# Side-chain substitutions in a nanobody designed against the ATP synthase epsilon chain

The target is the bacterial ATP synthase epsilon chain.

Target sequence: MAEAKKTIHLELITPSEIAIHRDVYSIIAPGIDGYLGILPGHTNLITSLKPGKLILKFGEEEKVLRIGSGYLEVTPAQVILLTEFVKVSEEEREEMEKWAIEYEPHE

Starting nanobody, numbered sequentially along the chain: QWQLVESGGGLVQAGGSLRLSCTASGFTISGAYLGWYRQTAGNEREWVAFINPGGSAIYADSVKGRFTISRDNAKNTVYLQMNSLKPEDTAVYYCAAYDTSERRLSWGQGTPVTVSS

Folding the sequences together gives this model.
Amino acid sequence: MAEAKKTIHLELITPSEIAIHRDVYSIIAPGIDGYLGILPGHTNLITSLKPGKLILKFGEEEKVLRIGSGYLEVTPAQVILLTEFVKVSEEEREEMEKWAIEYEPHE
Amino acid sequence: QWQLVESGGGLVQAGGSLRLSCTASGFTISGAYLGWYRQTAGNEREWVAFINPGGSAIYADSVKGRFTISRDNAKNTVYLQMNSLKPEDTAVYYCAAYDTSERRLSWGQGTPVTVSS
Repeated sequence: MAEAKKTIHLELITPSEIAIHRDVYSIIAPGIDGYLGILPGHTNLITSLKPGKLILKFGEEEKVLRIGSGYLEVTPAQVILLTEFVKVSEEEREEMEKWAIEYEPHE
Repeated sequence: QWQLVESGGGLVQAGGSLRLSCTASGFTISGAYLGWYRQTAGNEREWVAFINPGGSAIYADSVKGRFTISRDNAKNTVYLQMNSLKPEDTAVYYCAAYDTSERRLSWGQGTPVTVSS
């Protein structure tokens, strides 16, 4: 857990796939009561998400995704984000698949 | 290896109830995030309910108040209690398990549910 302060491990899951599993520097998510900023070392949290923009920072890059309603759980080890969908253009989807996974799930 | 097997589907009249079961083999569900999804012909799978390892559950708006997801780690089984069923609940229901330690998403084969009016 020593490195949780520098990055957050994100697992974003949709009905069809594990869409993102990688470390990021920060997460901004559309919580039911407003946008939430999650940084390394964030306290534990369970909340609902509303449809909106999910903003992820990694390296010097920032990616903005549209997501549906869902569930957000922050633990010391990881952030689990379950959502109905992730919307990207077809071109952005190919790019997202390259950056969204640091290693492949077994399949 | 890892398998999820759904059961409990069938034909039921509107207003009725069914309880779906999904039993895992080859892995334990105790640390897994578990869910139920459903699919009608020609459509993508729709999320229905989700439950975390600690037992906290969330539901799609279309089923809130009517469906309840639960887990029995000792039996390695997740359940979906479906009450006040409507014809629009007709679908093939799939259970899913996401194991964060193995980073594995597993699906069952599906169990069909038909709600007649």

All structures and effects on binding described here are computed predictions, and none is an experimental measurement.

## 1. Y33F and R103Y

Combining Y33F in CDR1 with R103Y in CDR3 leaves predicted affinity about the same, so the starting design remains the incumbent. Binder Phe33 loses the hydrogen bond to target Glu73 but still packs against Glu73 and Ile80, and adds Tyr71. Binder Arg103 forms a salt bridge with target Glu11 and hydrogen bonds with target His9 and Tyr103, whereas its replacement simply rests against Glu11 and His21. These polar bonds seem to bring little net benefit.

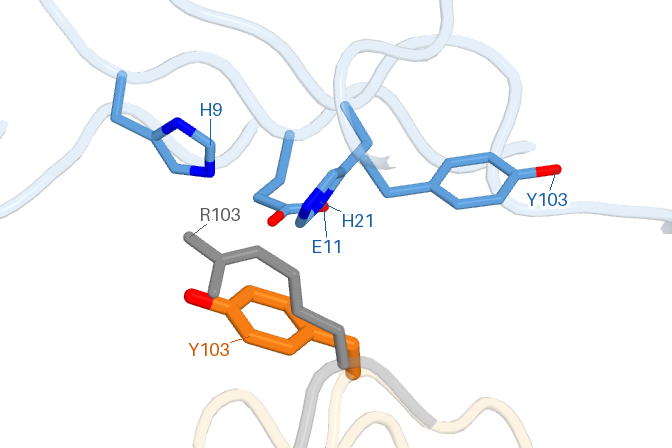
R103Y, with the old side chain in gray, the new one in orange, and target His9, Glu11, His21 and Tyr103 in blue. Only one of the repeated predictions is pictured each time, with dashes for its possible hydrogen bonds; a bond that most other predictions lack is treated as absent in the text.

## 2. N52Y and R103M

The variant carrying N52Y in CDR2 and R103M is a far poorer predicted binder and is discarded. In the incumbent, Asn52 hydrogen-bonds to target Tyr71 and Glu73. A bulky tyrosine may not fit there, but no reliable complex emerges, and the loss cannot be assigned to either substitution.

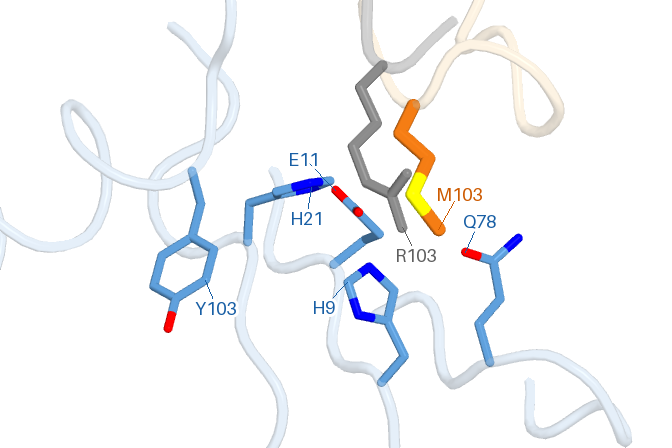
R103M near target His9, Glu11, His21 and Tyr103.

## 3. Y33F

Y33F alone is expected to leave affinity essentially unchanged and is not retained. The ring again lies against target Tyr71, Glu73 and Ile80 without the hydrogen bond to Glu73, while binder Trp107 gains a hydrogen bond to the backbone of target Pro15. The hydroxyl at position 33 therefore appears dispensable.

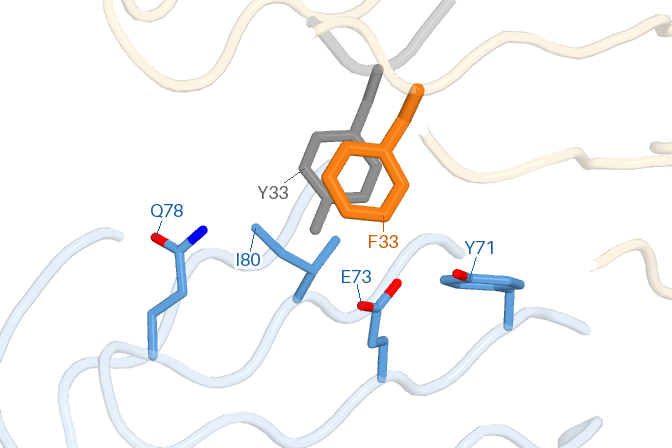
Y33F beside target Tyr71, Glu73, Gln78 and Ile80.

## 4. R103L

R103L is expected to enhance affinity, and this variant becomes the incumbent. Leucine gives up the arginine's salt bridge and side-chain hydrogen bonds, keeps its contact with target His21, and uses its backbone to hydrogen-bond to target Tyr103. Arginine is costly to desolvate and immobilize, so a compact nonpolar contact may be the more favorable arrangement here.

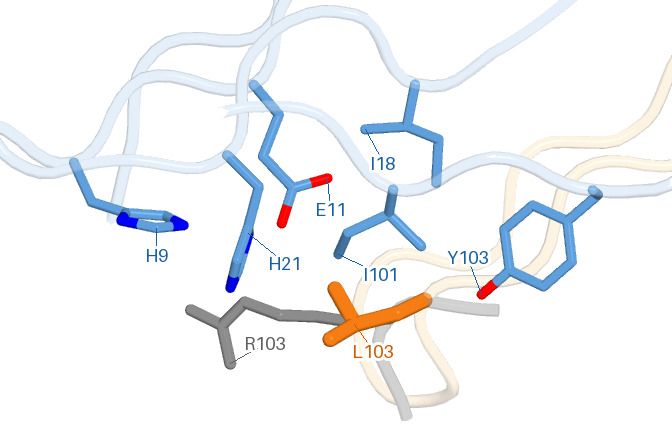
R103L among target Glu11, His21, Ile101 and Tyr103.

## 5. F50L

F50L, in CDR2, gives a poorer predicted binder and is set aside. Both side chains touch target Tyr71 and Leu82. Elsewhere, binder Asn52 gains a hydrogen bond to target Tyr71, and binder Thr100 loses contact with target Gln78. These changes do not clearly explain the decline.

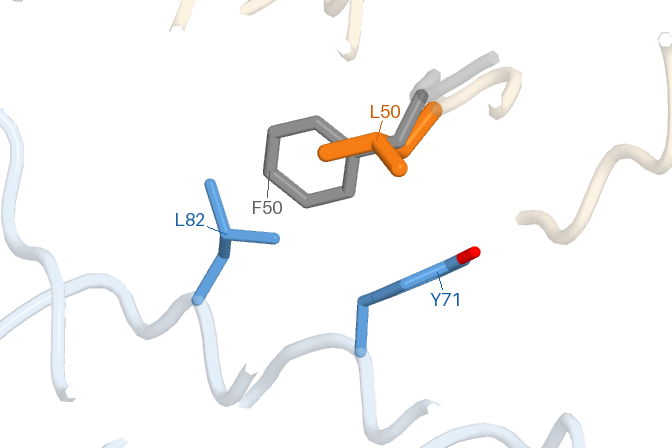
F50L beside target Tyr71 and Leu82.

## 6. Y33M

Y33M is expected to reduce affinity sharply, and the incumbent stands. Binder Tyr33 lies against target Tyr71, Glu73 and Ile80 and hydrogen-bonds to Glu73, but the methionine variant cannot be placed with confidence. Since phenylalanine is tolerated, the likely requirement is a flat, rigid ring, which a flexible nonpolar chain cannot mimic.

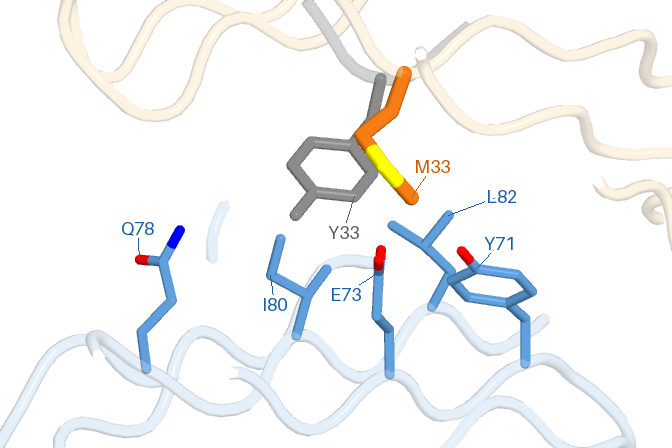
Y33M near target Tyr71, Glu73, Ile80 and Leu82.

## 7. S56P and L105V

Together, S56P in CDR2 and L105V in CDR3 reduce predicted affinity, and neither is kept. Binder Ser56 only grazes target Ile46, and proline finds no stable partner. Binder Leu105 reaches target Ile13 and Glu17, while the shorter valine reaches only Glu17. The nanobody also shifts, so that its Tyr33 no longer packs against target Glu73 and its framework Trp47 leaves target Ser69 and Glu84. Either substitution could be responsible.

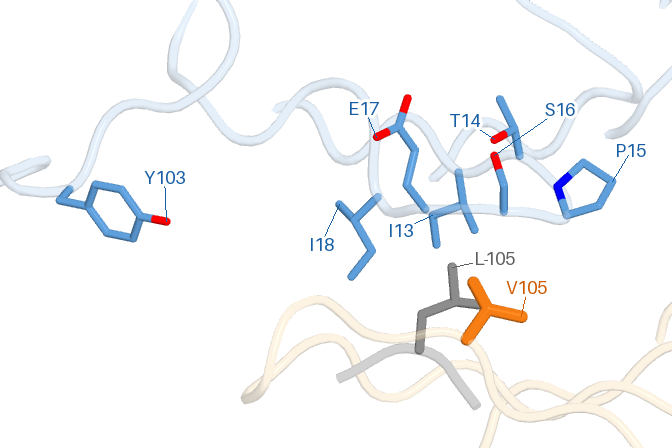
L105V alongside target Ile13, Pro15, Glu17 and Ile18.

## 8. Y33I and Y98F

Pairing Y33I with Y98F in CDR3 yields a much poorer predicted binder, which is rejected. Binder Ile33 retains target Tyr71 and Ile80 but loses Glu73 entirely. Binder Phe98 adds target Ile80 and Leu82 to the existing Ile13 contact, and binder Thr100 moves from target Gln78 to Ile80. Loss of the ring at position 33 is a plausible cause, given Y33M, although Y98F may contribute.

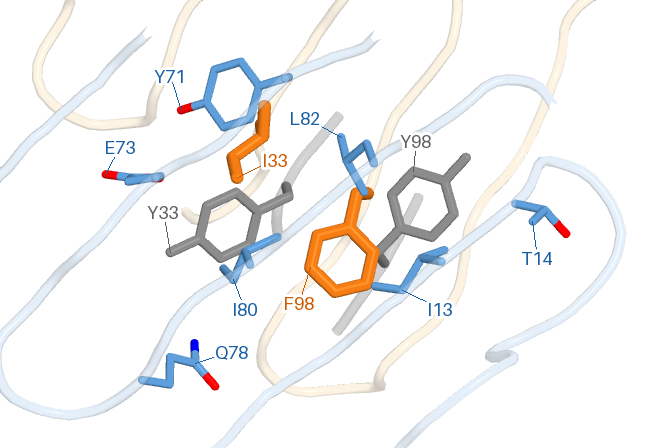
Y33I and Y98F with target Ile13, Tyr71, Glu73, Ile80 and Leu82.

## 9. Y98H and L103H

Y98H with L103H is expected to reduce affinity, so the incumbent is unchanged. Binder His98 still touches target Ile13, while binder His103 leaves target His21, hydrogen-bonds to Glu11 and rests against target Tyr103. Binder Trp47 loses its packing with target Ser69 and Glu84, along with its backbone hydrogen bond to Glu84. The new polar contact apparently fails to offset these losses.

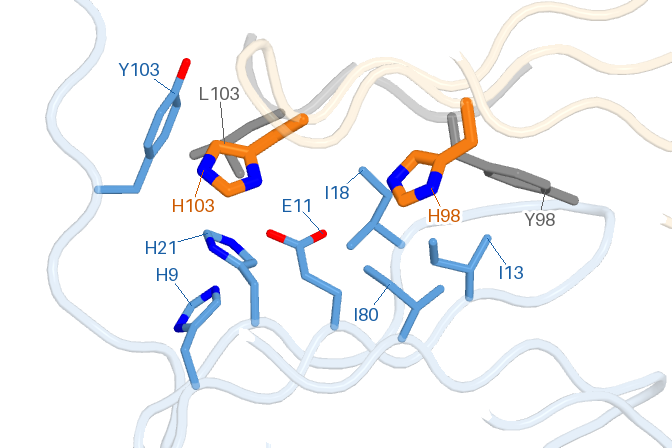
Y98H and L103H with target Glu11, Ile13, His21 and Tyr103.

## 10. F50I and T100S

With F50I and the CDR3 substitution T100S, the nanobody is a better predicted binder, and both join R103L in the incumbent. Binder Ile50 keeps the phenylalanine's contacts with target Tyr71 and Leu82. Where binder Thr100 merely touches target Gln78, serine hydrogen-bonds to both Gln78 and Glu11, although framework Tyr37 loses contact with target Pro15. Removing the methyl group may let the hydroxyl orient better, but neither substitution is tested alone.

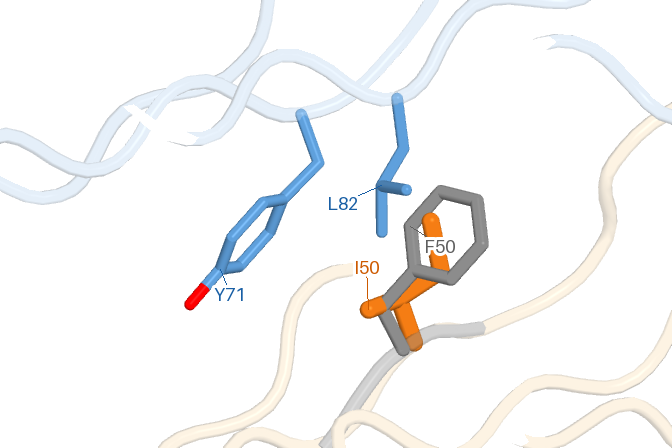
F50I beside target Tyr71 and Leu82.

## 11. S100F

S100F causes a large reduction in predicted affinity and is dropped. Phenylalanine cannot make the serine's hydrogen bonds to target Glu11 and Gln78, and the variant has no dependable binding mode. The ring is probably too large and too nonpolar for this site.

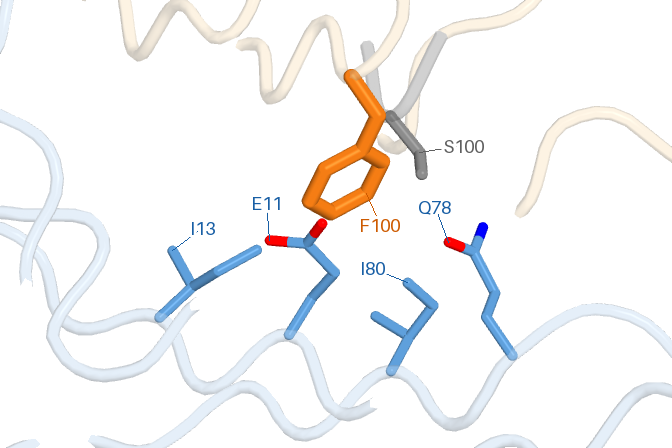
S100F near target Glu11, Ile13, Gln78 and Ile80.

## 12. L105W

The L105W variant is a poorer predicted binder, so leucine stays. Tryptophan preserves the contact with target Ile13, adds Pro15, and hydrogen-bonds to the backbone of Thr14 and Pro15. Binder Tyr37 also returns to target Pro15. These added contacts do not explain the result, though accommodating the large indole may carry a cost.

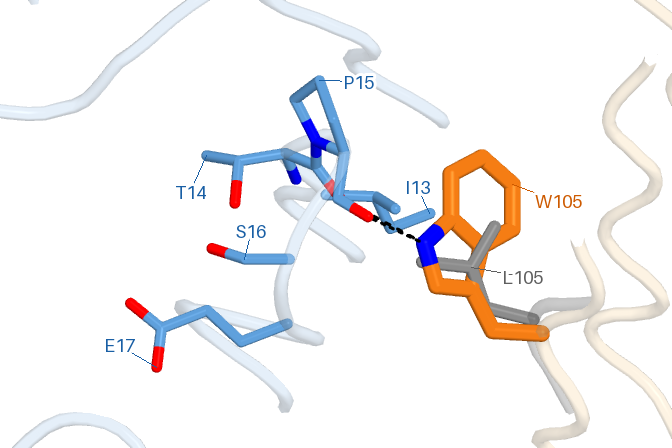
L105W alongside target Ile13, Thr14, Pro15 and Glu17.

## 13. I50F and L103R

The reversions I50F and L103R are expected to reduce affinity and are not adopted. Binder position 50 still meets target Tyr71 and Leu82, and binder Tyr37 regains target Pro15. Arginine touches target His21, as leucine does, and adds Ile18, but does not recover its salt bridge. An unpaired charge may be unfavorable here, consistent with the result for R103L alone, though I50F may also matter.

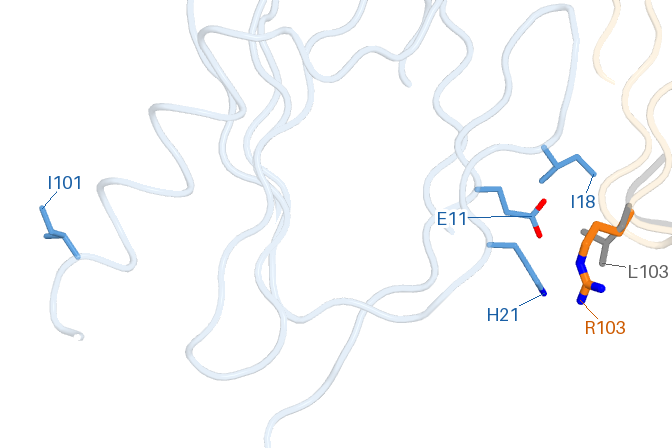
L103R among target Glu11, Ile18, His21 and Ile101.

## 14. Y98E and S100T

Y98E combined with S100T makes a far poorer predicted binder, and the incumbent holds. Binder Tyr98 hydrogen-bonds to target Glu11 and covers Ile13 and Ile18, while binder Ser100 bonds to target Glu11 and Gln78. The variant's own contacts are uncertain, because no convincing complex is modelled. Threonine is accommodated in earlier designs, so suspicion falls on the glutamate, which would bring negative charge to an acidic and nonpolar patch.

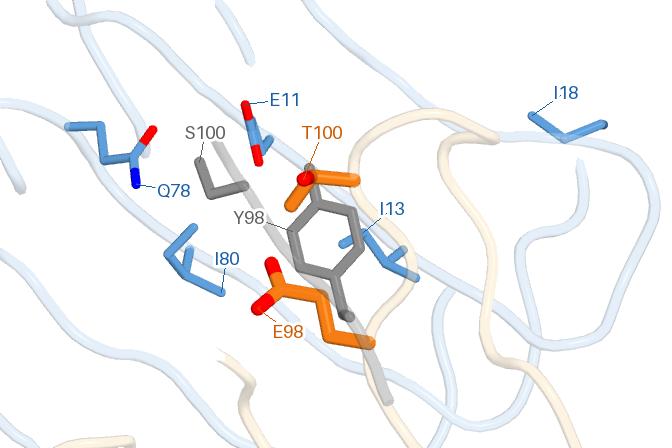
Y98E and S100T with target Glu11, Ile13, Ile18 and Gln78.

## 15. Y98S

On its own, Y98S is expected to reduce affinity greatly, and tyrosine is retained. The variant settles into no reliable position on the target. Serine has a hydroxyl, but presumably lacks both the reach to bond with target Glu11 and the surface to cover Ile13 and Ile18.

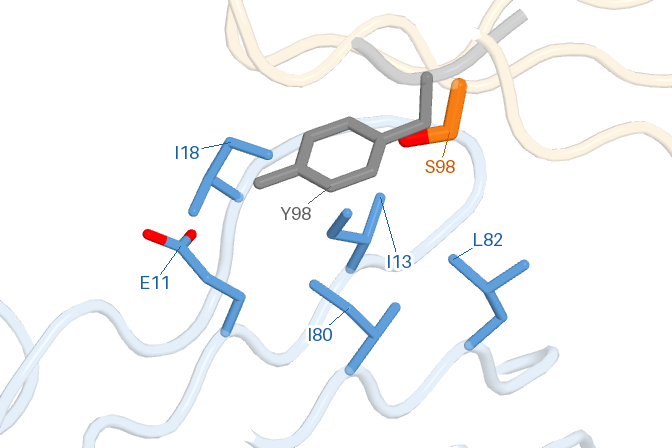
Y98S near target Glu11, Ile13, Ile18 and Leu82.

## 16. I50N and I58V

The CDR2 substitutions I50N and I58V enhance predicted affinity and enter the incumbent. Binder Asn50 keeps target Tyr71 but loses Leu82, while binder Val58 adds target Thr47 to the isoleucine's contacts with Ser48 and Tyr71. In the framework, Trp47 gains target Ser48 and Tyr71, and Tyr37 regains target Pro15. The smaller side chains may let the framework approach more closely, although their separate effects are unknown.

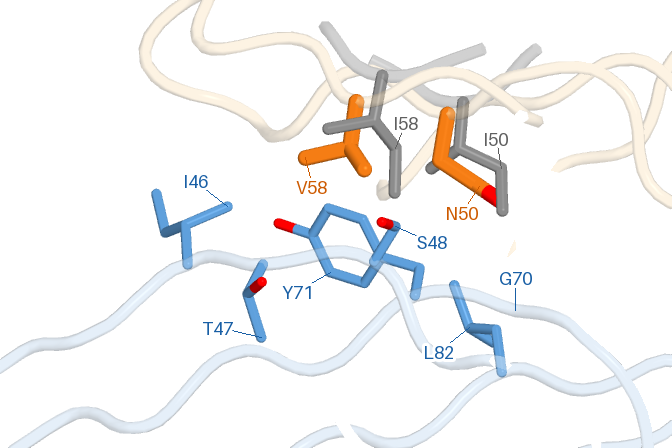
I50N and I58V with target Thr47, Ser48, Tyr71 and Leu82.

## The final design and what the predictions favor

The best design overall carries F50N, I58V, T100S and R103L. It is a far better predicted binder than the starting nanobody, although its interface is modelled with only moderate confidence.

Final sequence: QWQLVESGGGLVQAGGSLRLSCTASGFTISGAYLGWYRQTAGNEREWVANINPGGSAVYADSVKGRFTISRDNAKNTVYLQMNSLKPEDTAVYYCAAYDSSELRLSWGQGTPVTVSS

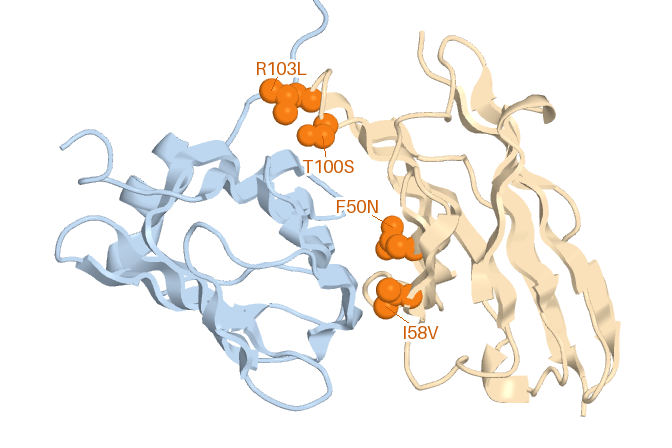
The final complex, with the target in pale blue, the binder in pale orange, and side chains that differ from the start as orange spheres.

The predictions favor aromatic side chains against the target's strands. Binder position 33 accepts tyrosine or phenylalanine over target Tyr71, Glu73 and Ile80. Position 98 does best with tyrosine, which covers target Ile13, Ile18 and Leu82 while hydrogen-bonding to Glu11. Every variant that removes either ring fares much worse.

Elsewhere in CDR3, the favored combination has a small hydroxyl-bearing residue at 100 for target Glu11 and Gln78, leucine at 103 against target His21 and Ile101, and leucine at 105 against target Ile13. In CDR2, Asn52 hydrogen-bonds to target Glu73, and the compact Asn50 and Val58 are favored as a pair beside target Tyr71. Smaller is not always better at 50, since leucine lowers predicted affinity relative to phenylalanine. Framework residues, never varied here, complete the interface, with Trp47 against target Ser48, Ser69 to Tyr71 and Glu84, and with Tyr37 and Trp107 at target Pro15.

Besides loss of either ring, the predictions disfavor phenylalanine at 100, arginine in place of leucine at 103, and tryptophan at 105, even where the larger side chain makes additional contacts.